Editing a minibinder against a Staphylococcus DsbA family protein

The site on this DsbA family protein posed a mixed chemical problem: a strand offered backbone groups for hydrogen bonding, while the helices beside it combined greasy side chains with charged ones. All structures and outcomes here were computed, and none was tested experimentally.

Target sequence: MGSNESNAKVVLYGDLRCPHCKDFHKNTFPRIKKDYIDKGKISFEYRDLGILGFGSFKLGKLSYVIDKHAPNEYWNYIDAALNINANPDKLISDLNVSKNIRDKIKKDYKEKIIMLQKMEYINVVN

Starting binder, 64 residues: VLELRATDSDGNLEFALVIYFTDPENPDIRDLIKIIYRFIASVQGKDDDDEEVEKFLDRLKAYQ

Structure prediction before any mutation:
């Protein structure tokens, strides 16, 4: 999300069931979006960790499948998953996609084993 | 690059916010870092007043 030519990039490594990720999305992210992303000052990326249990793993897997088959709906899915405690079936039904694309998503989601990405090493100041 | 991590009481990672930037003296970058720092501090139950934020930014500048 945002401009590739921006001065900075923010990456959220998170989990769609993490309460702090939901809090960030509700209470902090709108300000960052309004003042930075929408103004072309930064780009923003979400990377799913899938670490808080089987339910969070399923939501992370679904995010990958949606990005593959309907990338224009990816951020709508992330937004819905962070704002609403909904199961994957409801989140799939809420996508604004054709029946054909929705069926592909359901099939891949049900059958696919996805290894979620490990975090890259980054030298940091804490 | 700046990585701000939130962990649970056992030390397990819950999330991270990673900021890539070219100039830590850019006012827009400094303000962005403040917003993210205050969120992480709030999650961890730490003080997020202006003095603590400015000390962090000064330390970050010196680290460069």

The binder's second strand paired with target Lys9, Val11 and Tyr13, and its first helix lay across target Phe24, Ile32 and Tyr36. Each mutant was built from and compared with the reference, the best design so far. Below, edited residues are the binder's and the partners they touch are the target's.

1. The mutant combined p.Leu32Lys and p.Phe56Ser. Leu32, in the first helix, had nestled against Ile32, Tyr36 and Ile42; Phe56, in the second, had grazed Asn126. Predicted binding was much weaker. No reliable pose emerged, perhaps because a charge entered a greasy patch or the loss of phenylalanine loosened the binder's fold.

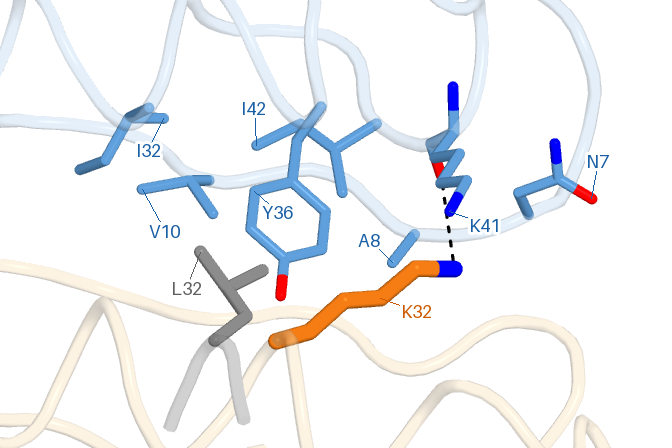
The p.Leu32Lys edit near target Ile32, Tyr36 and Ile42, with the old side chain gray, the new orange and target residues blue. The close-ups each come from a single predicted structure, whose polar contacts are dashed; some don't hold up in repeat predictions, and the text doesn't count them.

2. The edits p.Ala16Tyr, p.Val18Ile and p.Ile19Lys fell in the pairing strand. Ala16 and Val18 had made backbone hydrogen bonds with Tyr13 and Val11, and Ile19 had touched Val10. The calculation disfavored the mutant. Tyr16 reached Met119, but the pose shifted, those bonds vanished and Lys19 left Val10, suggesting disrupted strand pairing.

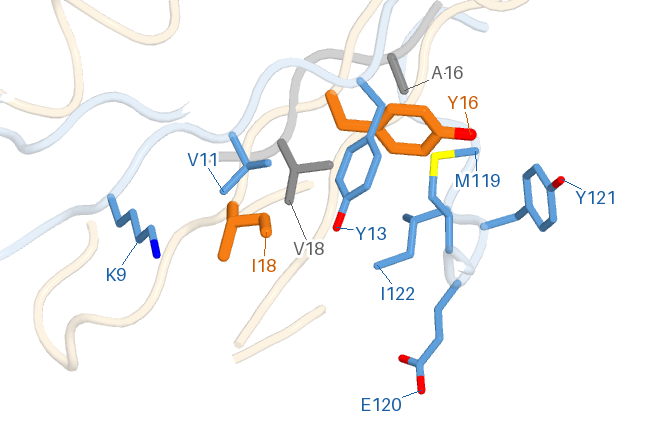
The p.Ala16Tyr and p.Val18Ile edits near target Val11, Tyr13 and Met119.

3. Two strand residues became tyrosine through p.Leu17Tyr and p.Phe21Tyr. Leu17 had rested against Leu12 and Phe24, and Phe21 had brushed Asn7 and Ala8. Predicted binding was about the same, and the reference stayed. Both tyrosines kept the old partners, so a ring apparently fitted at position 17.

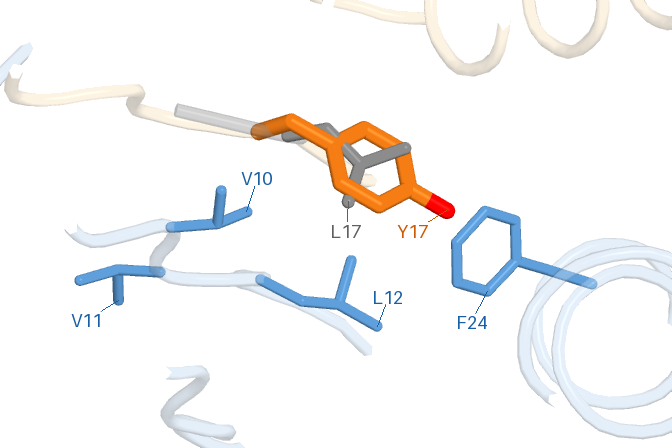
The p.Leu17Tyr edit beside target Leu12 and Phe24.

4. Next came p.Leu17Phe and p.Leu32Val, replacing the leucines that had met Leu12 and Phe24, and Ile32, Tyr36 and Ile42, respectively. The mutant was predicted to bind better and became the reference. Phe17 kept its partners, Val32 retained Tyr36 and Ile42, and binder Asp31 gained a hydrogen bond to Tyr36. The smaller valine may have let the helix settle, though neither edit was tested alone.

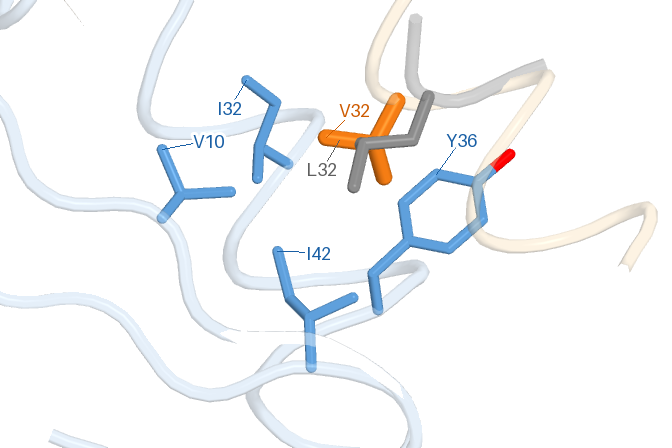
The p.Leu32Val edit among target Ile32, Tyr36 and Ile42.

5. This mutant carried p.Phe15Ala and p.Ile29Thr. Phe15, on the strand, had covered Leu12 and His20, while helical Ile29 had touched Ala8. Predicted binding was weaker. Thr29 still reached Ala8, but Ala15 only skimmed the target, so the loss of the ring's broad surface was the likelier cause.

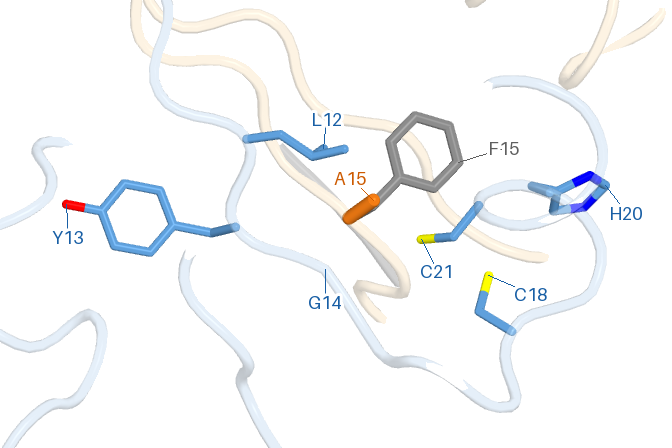
The p.Phe15Ala edit near target Leu12, His20 and Cys21.

6. The edits were p.Glu14Asp, p.Ile35Leu and p.Phe39Leu. Glu14 had been marginal; along the helix, Ile35 had met Arg31 and Ile32, and Phe39 had met His20 and Phe24. The mutant was predicted to bind worse. Leu35 made only glancing contact and Leu39 lost His20, suggesting that shape mattered here as well as hydrophobicity.

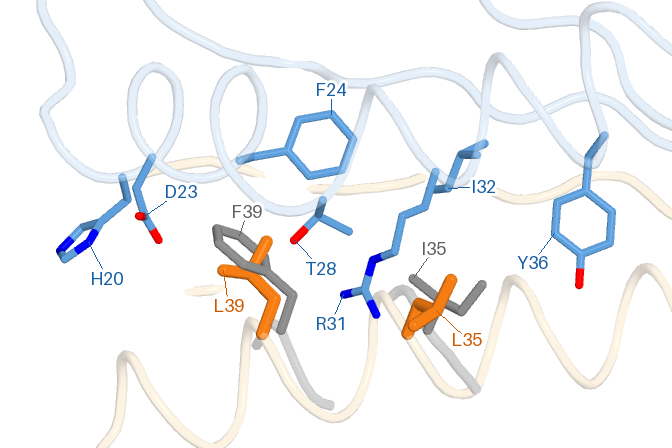
The p.Phe39Leu and p.Ile35Leu edits near target His20, Phe24, Arg31 and Ile32.

7. Here p.Val18Phe and p.Phe21Ile accompanied p.Ile35Asp. Val18 had engaged Val11 and Tyr13, Phe21 had brushed Asn7 and Ala8, and Ile35 had leaned on Arg31 and Ile32. The calculation disfavored the combination. Phe18 kept its contacts, Ile21 had no lasting partner, and Asp35 formed a salt bridge with Arg31. That bridge may not have repaid the cost of a charge beside Ile32.

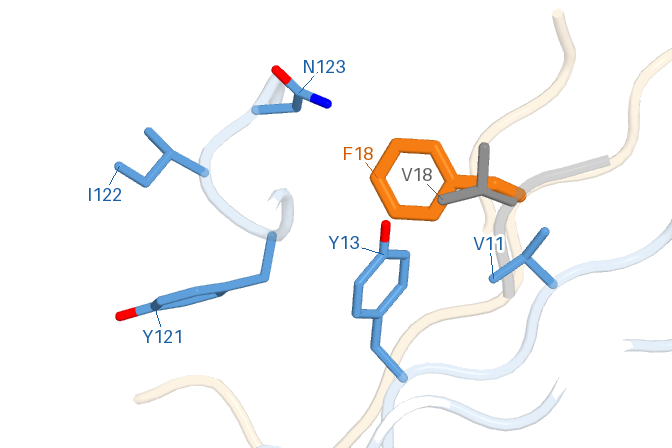
The p.Val18Phe edit near target Val11 and Tyr13.

8. The mutant joined p.Ala16Val, p.Ile19Asp and p.Ile29Phe, at residues that had contacted Tyr13, Val10 and Ala8, respectively. Predicted binding weakened. Val16 added Met119 and Phe29 reached Val10, but Asp19 lost Val10. Binder Tyr20 also lost its backbone bond to Lys9, and binder Asp28 its salt bridge to Lys41. As with lysine earlier, a charge at position 19 may have unsettled the pairing.

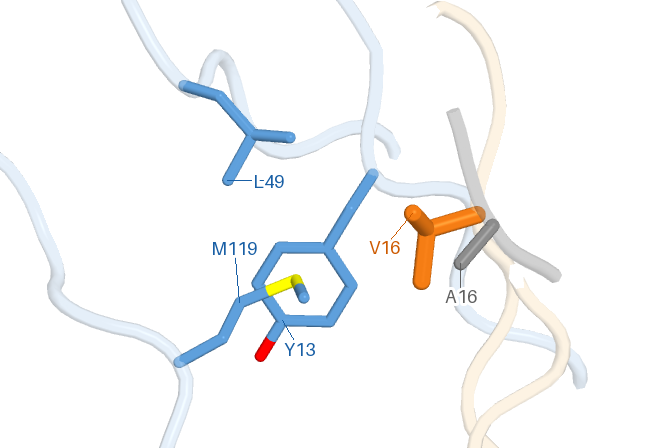
The p.Ala16Val edit near target Tyr13 and Met119.

9. The edits p.Arg5Asp, p.Ala16Ile and p.Phe39Trp came together. Arg5 had grazed Met119, Ala16 had paired with Tyr13, and Phe39 had touched His20 and Phe24. This mutant was predicted to bind worse. Yet Ile16 gained side-chain contact with Tyr13, and Trp39 added Thr28 and a hydrogen bond to Asp23. Binder Ile36 lost Val10, so the larger ring may have displaced the helix.

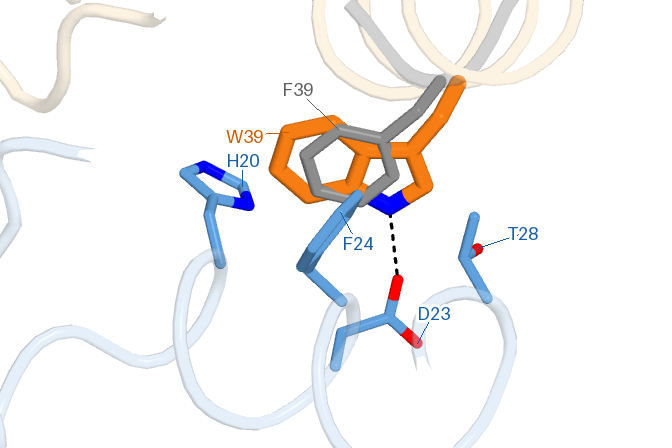
The p.Phe39Trp edit among target His20, Asp23, Phe24 and Thr28.

10. This mutant bore p.Phe17Ile, p.Tyr20Leu and p.Asp31Lys. Phe17 had met Leu12 and Phe24, Tyr20 had lain over Lys9 and Val11, and Asp31 had hydrogen-bonded to Tyr36. Weaker binding was predicted. Ile17 kept its partners, but Leu20 lost Val11 and Lys31 almost left Tyr36; either loss could have contributed.

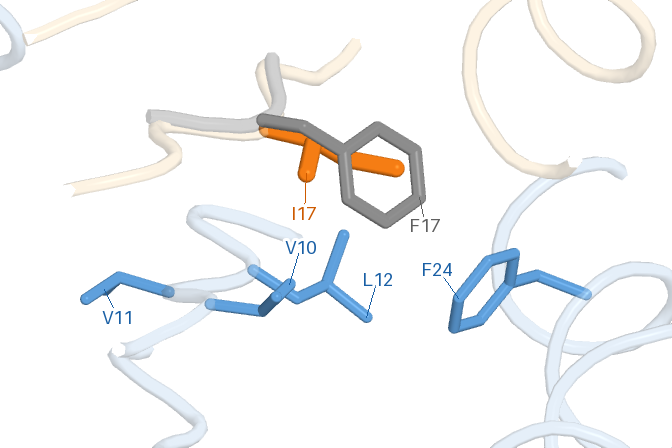
The p.Phe17Ile edit beside target Leu12 and Phe24.

11. The edits were p.Ala16Lys, p.Asn26Gln and p.Leu60Val. Ala16 had bonded to the Tyr13 backbone, loop residue Asn26 had brushed Asn7, and Leu60 had lacked a steady partner. The calculation favored the mutant, which became the reference. Lys16 kept the bond and lay against Tyr13, and binder Phe15 regained Cys21. Tyrosine, valine and isoleucine had also touched Tyr13 in disfavored mutants, so that contact alone did not explain the gain.

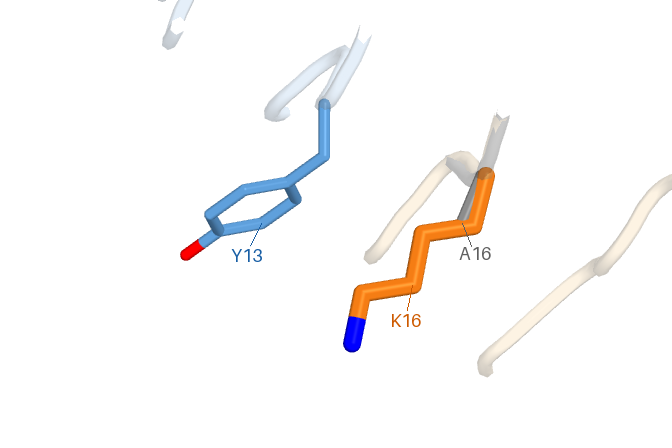
The p.Ala16Lys edit beside target Tyr13.

12. Next were p.Thr7Arg, p.Thr22Lys and p.Ile29Val. Thr7 had no regular partner, Thr22 had skimmed Asn7, and Ile29 had touched Asn7 and Ala8. Predicted binding was essentially unchanged, and the edits were not kept. Val29 held only Asn7, and both new charges stayed peripheral, probably accommodated by solvent.

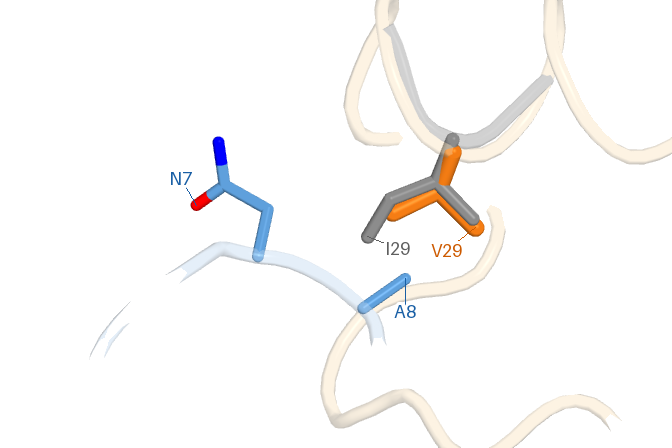
The p.Ile29Val edit near target Asn7 and Ala8.

13. The mutant combined p.Gln26Ala, p.Ile35Val and p.Ile36Lys. Gln26 had grazed Asn7, Ile35 had met Arg31 and Ile32, and Ile36 had touched Val10. It was predicted to bind much worse, and no dependable pose was found. Burying a lysine near hydrophobic Val10 was a plausible cause.

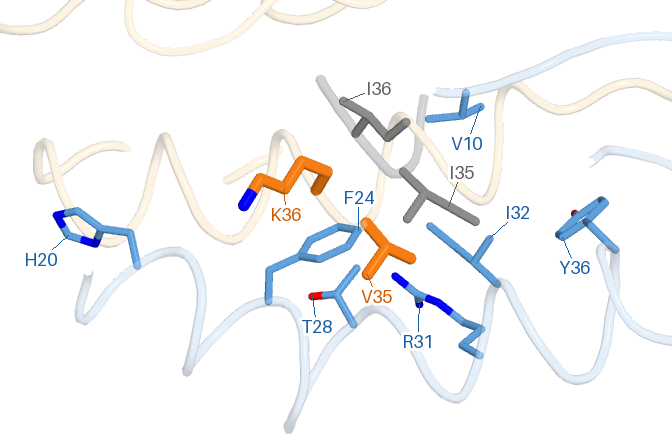
The p.Ile36Lys and p.Ile35Val edits, overlaid on the reference pose, near target Val10, Arg31 and Ile32.

14. The edits p.Ile19Trp and p.Asp28Val replaced a strand residue that had touched Val10 and a helix residue that had met Tyr36 and formed a salt bridge with Lys41. The calculation strongly disfavored the pair. Val28 touched both partners but could not form the bridge. Trp19 kept Val10 while binder Ile36 lost it, suggesting crowding as well.

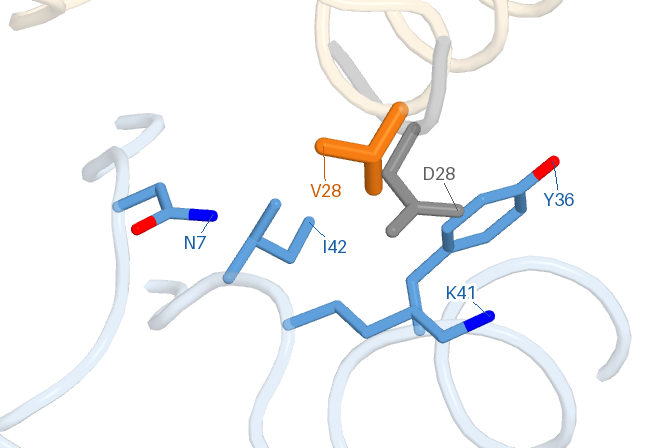
The p.Asp28Val edit near target Tyr36 and Lys41.

15. This mutant carried p.Phe17Val, p.Phe21Met and p.Gln26His. Phe17 had rested against Leu12 and Phe24; the other two had only brushed the target around Asn7. Predicted binding was weaker. Met21 and His26 remained marginal, while Val17 lost Phe24 and scarcely reached Leu12, probably being too short to fill the space.

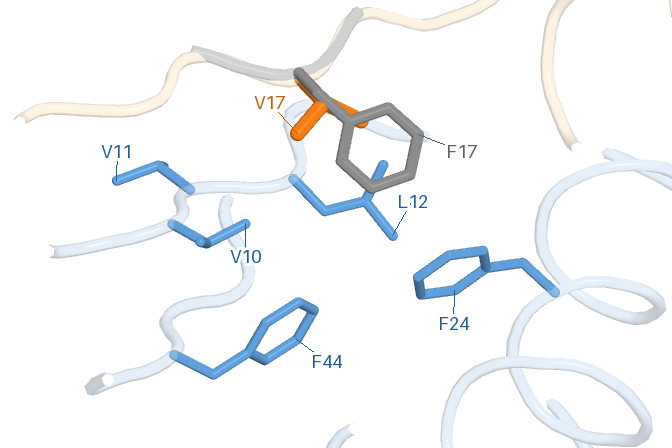
The p.Phe17Val edit near target Leu12 and Phe24.

16. The edits were p.Leu13Ser, p.Phe17Met and p.Ile35Phe. Loop residue Leu13 had skimmed Leu49 and Ile51, Phe17 had met Leu12 and Phe24, and Ile35 had met Arg31 and Ile32. Much weaker binding was predicted. Ser13 lost steady contact, Met17 kept its partners and Phe35 added Tyr36. These contacts did not explain so large a drop.

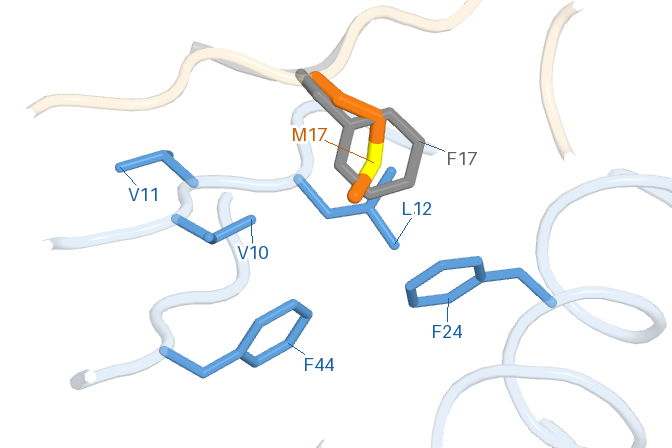
The p.Phe17Met edit beside target Leu12 and Phe24.

17. Here p.Val1Pro and p.Ala6Gly accompanied p.Asp31Glu. Val1 and Ala6 had no steady partners in the reference, whereas Asp31 had hydrogen-bonded to Tyr36. The mutant was predicted to bind better and became the reference. Glu31 lay against Tyr36 without that bond, and Pro1 and Gly6 made no lasting contact, leaving the gain unexplained.

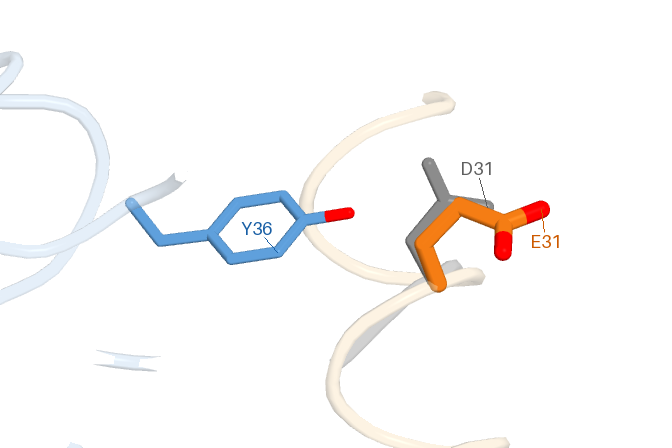
The p.Asp31Glu edit beside target Tyr36.

18. The mutant joined p.Thr22Asn, p.Asp28His and p.Ile36Trp. Thr22 had made a backbone bond with Asn7, Asp28 had bridged to Lys41, and Ile36 had touched Val10. Predicted binding was far weaker. Trp36 reached Val10, Phe24, Ile32, Ile42 and Phe44, but the backbone bond and salt bridge disappeared. The added bulk may have wedged the surfaces apart.

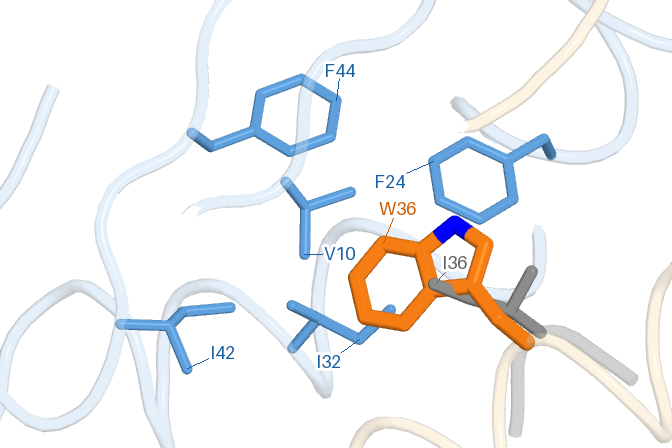
The p.Ile36Trp edit among target Val10, Phe24, Ile32, Ile42 and Phe44.

19. The edits were p.Tyr20Lys, p.Asp28Asn and p.Glu31Arg. Tyr20 had covered Lys9 and Val11, Asp28 had paired with Lys41, and Glu31 had touched Tyr36. The calculation disfavored the mutant. Arg31 kept Tyr36, but Lys20 retained only its backbone bond and Asn28 lost the salt bridge. The more positive surface probably suited target Lys9 and Lys41 poorly.

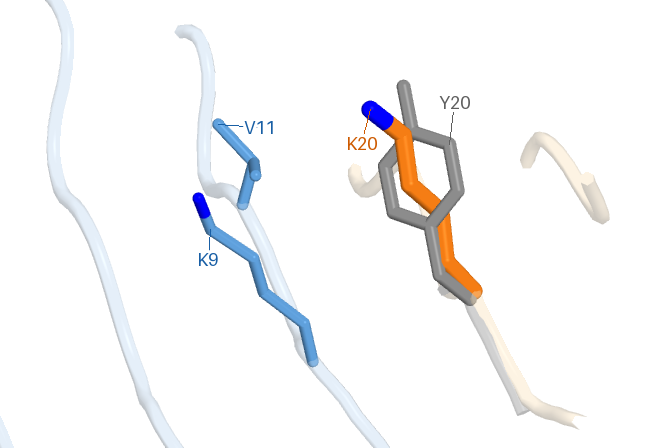
The p.Tyr20Lys edit near target Lys9 and Val11.

The best design was mutant 17, which also carried the edits of mutants 4 and 11. It was predicted to bind much better than the start, with a confidently modelled interface.

Final binder: PLELRGTDSDGNLEFKFVIYFTDPEQPDIREVIKIIYRFIASVQGKDDDDEEVEKFLDRVKAYQ

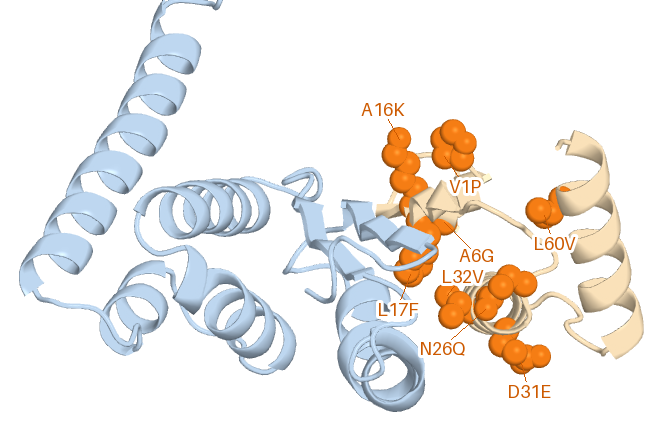
The final complex, with the target pale blue, the binder pale orange and the changed side chains as orange spheres.

The predictions favored a binder whose backbone at positions 16, 18, 20 and 22 paired with target Tyr13, Val11, Lys9 and Asn7. Along that strand they favored binder Phe15 over target Leu12 and His20, Lys16 beside Tyr13, Phe17 against Leu12 and Phe24, Ile19 on Val10, and Tyr20 across Lys9 and Val11.

In the helix, they favored moderately sized hydrophobic residues, binder Val32, Ile35 and Ile36, with Phe39 against target His20 and Phe24. Acids suited the rim, with binder Asp28 facing target Lys41 and Glu31 beside Tyr36. Because edits always came in groups, each preference remained an inference. The calculation disfavored mutants with charges at binder positions 19, 32, 35 or 36, tryptophan at 19, 36 or 39, small residues at 15 or 17, or no acid at 28 or 31.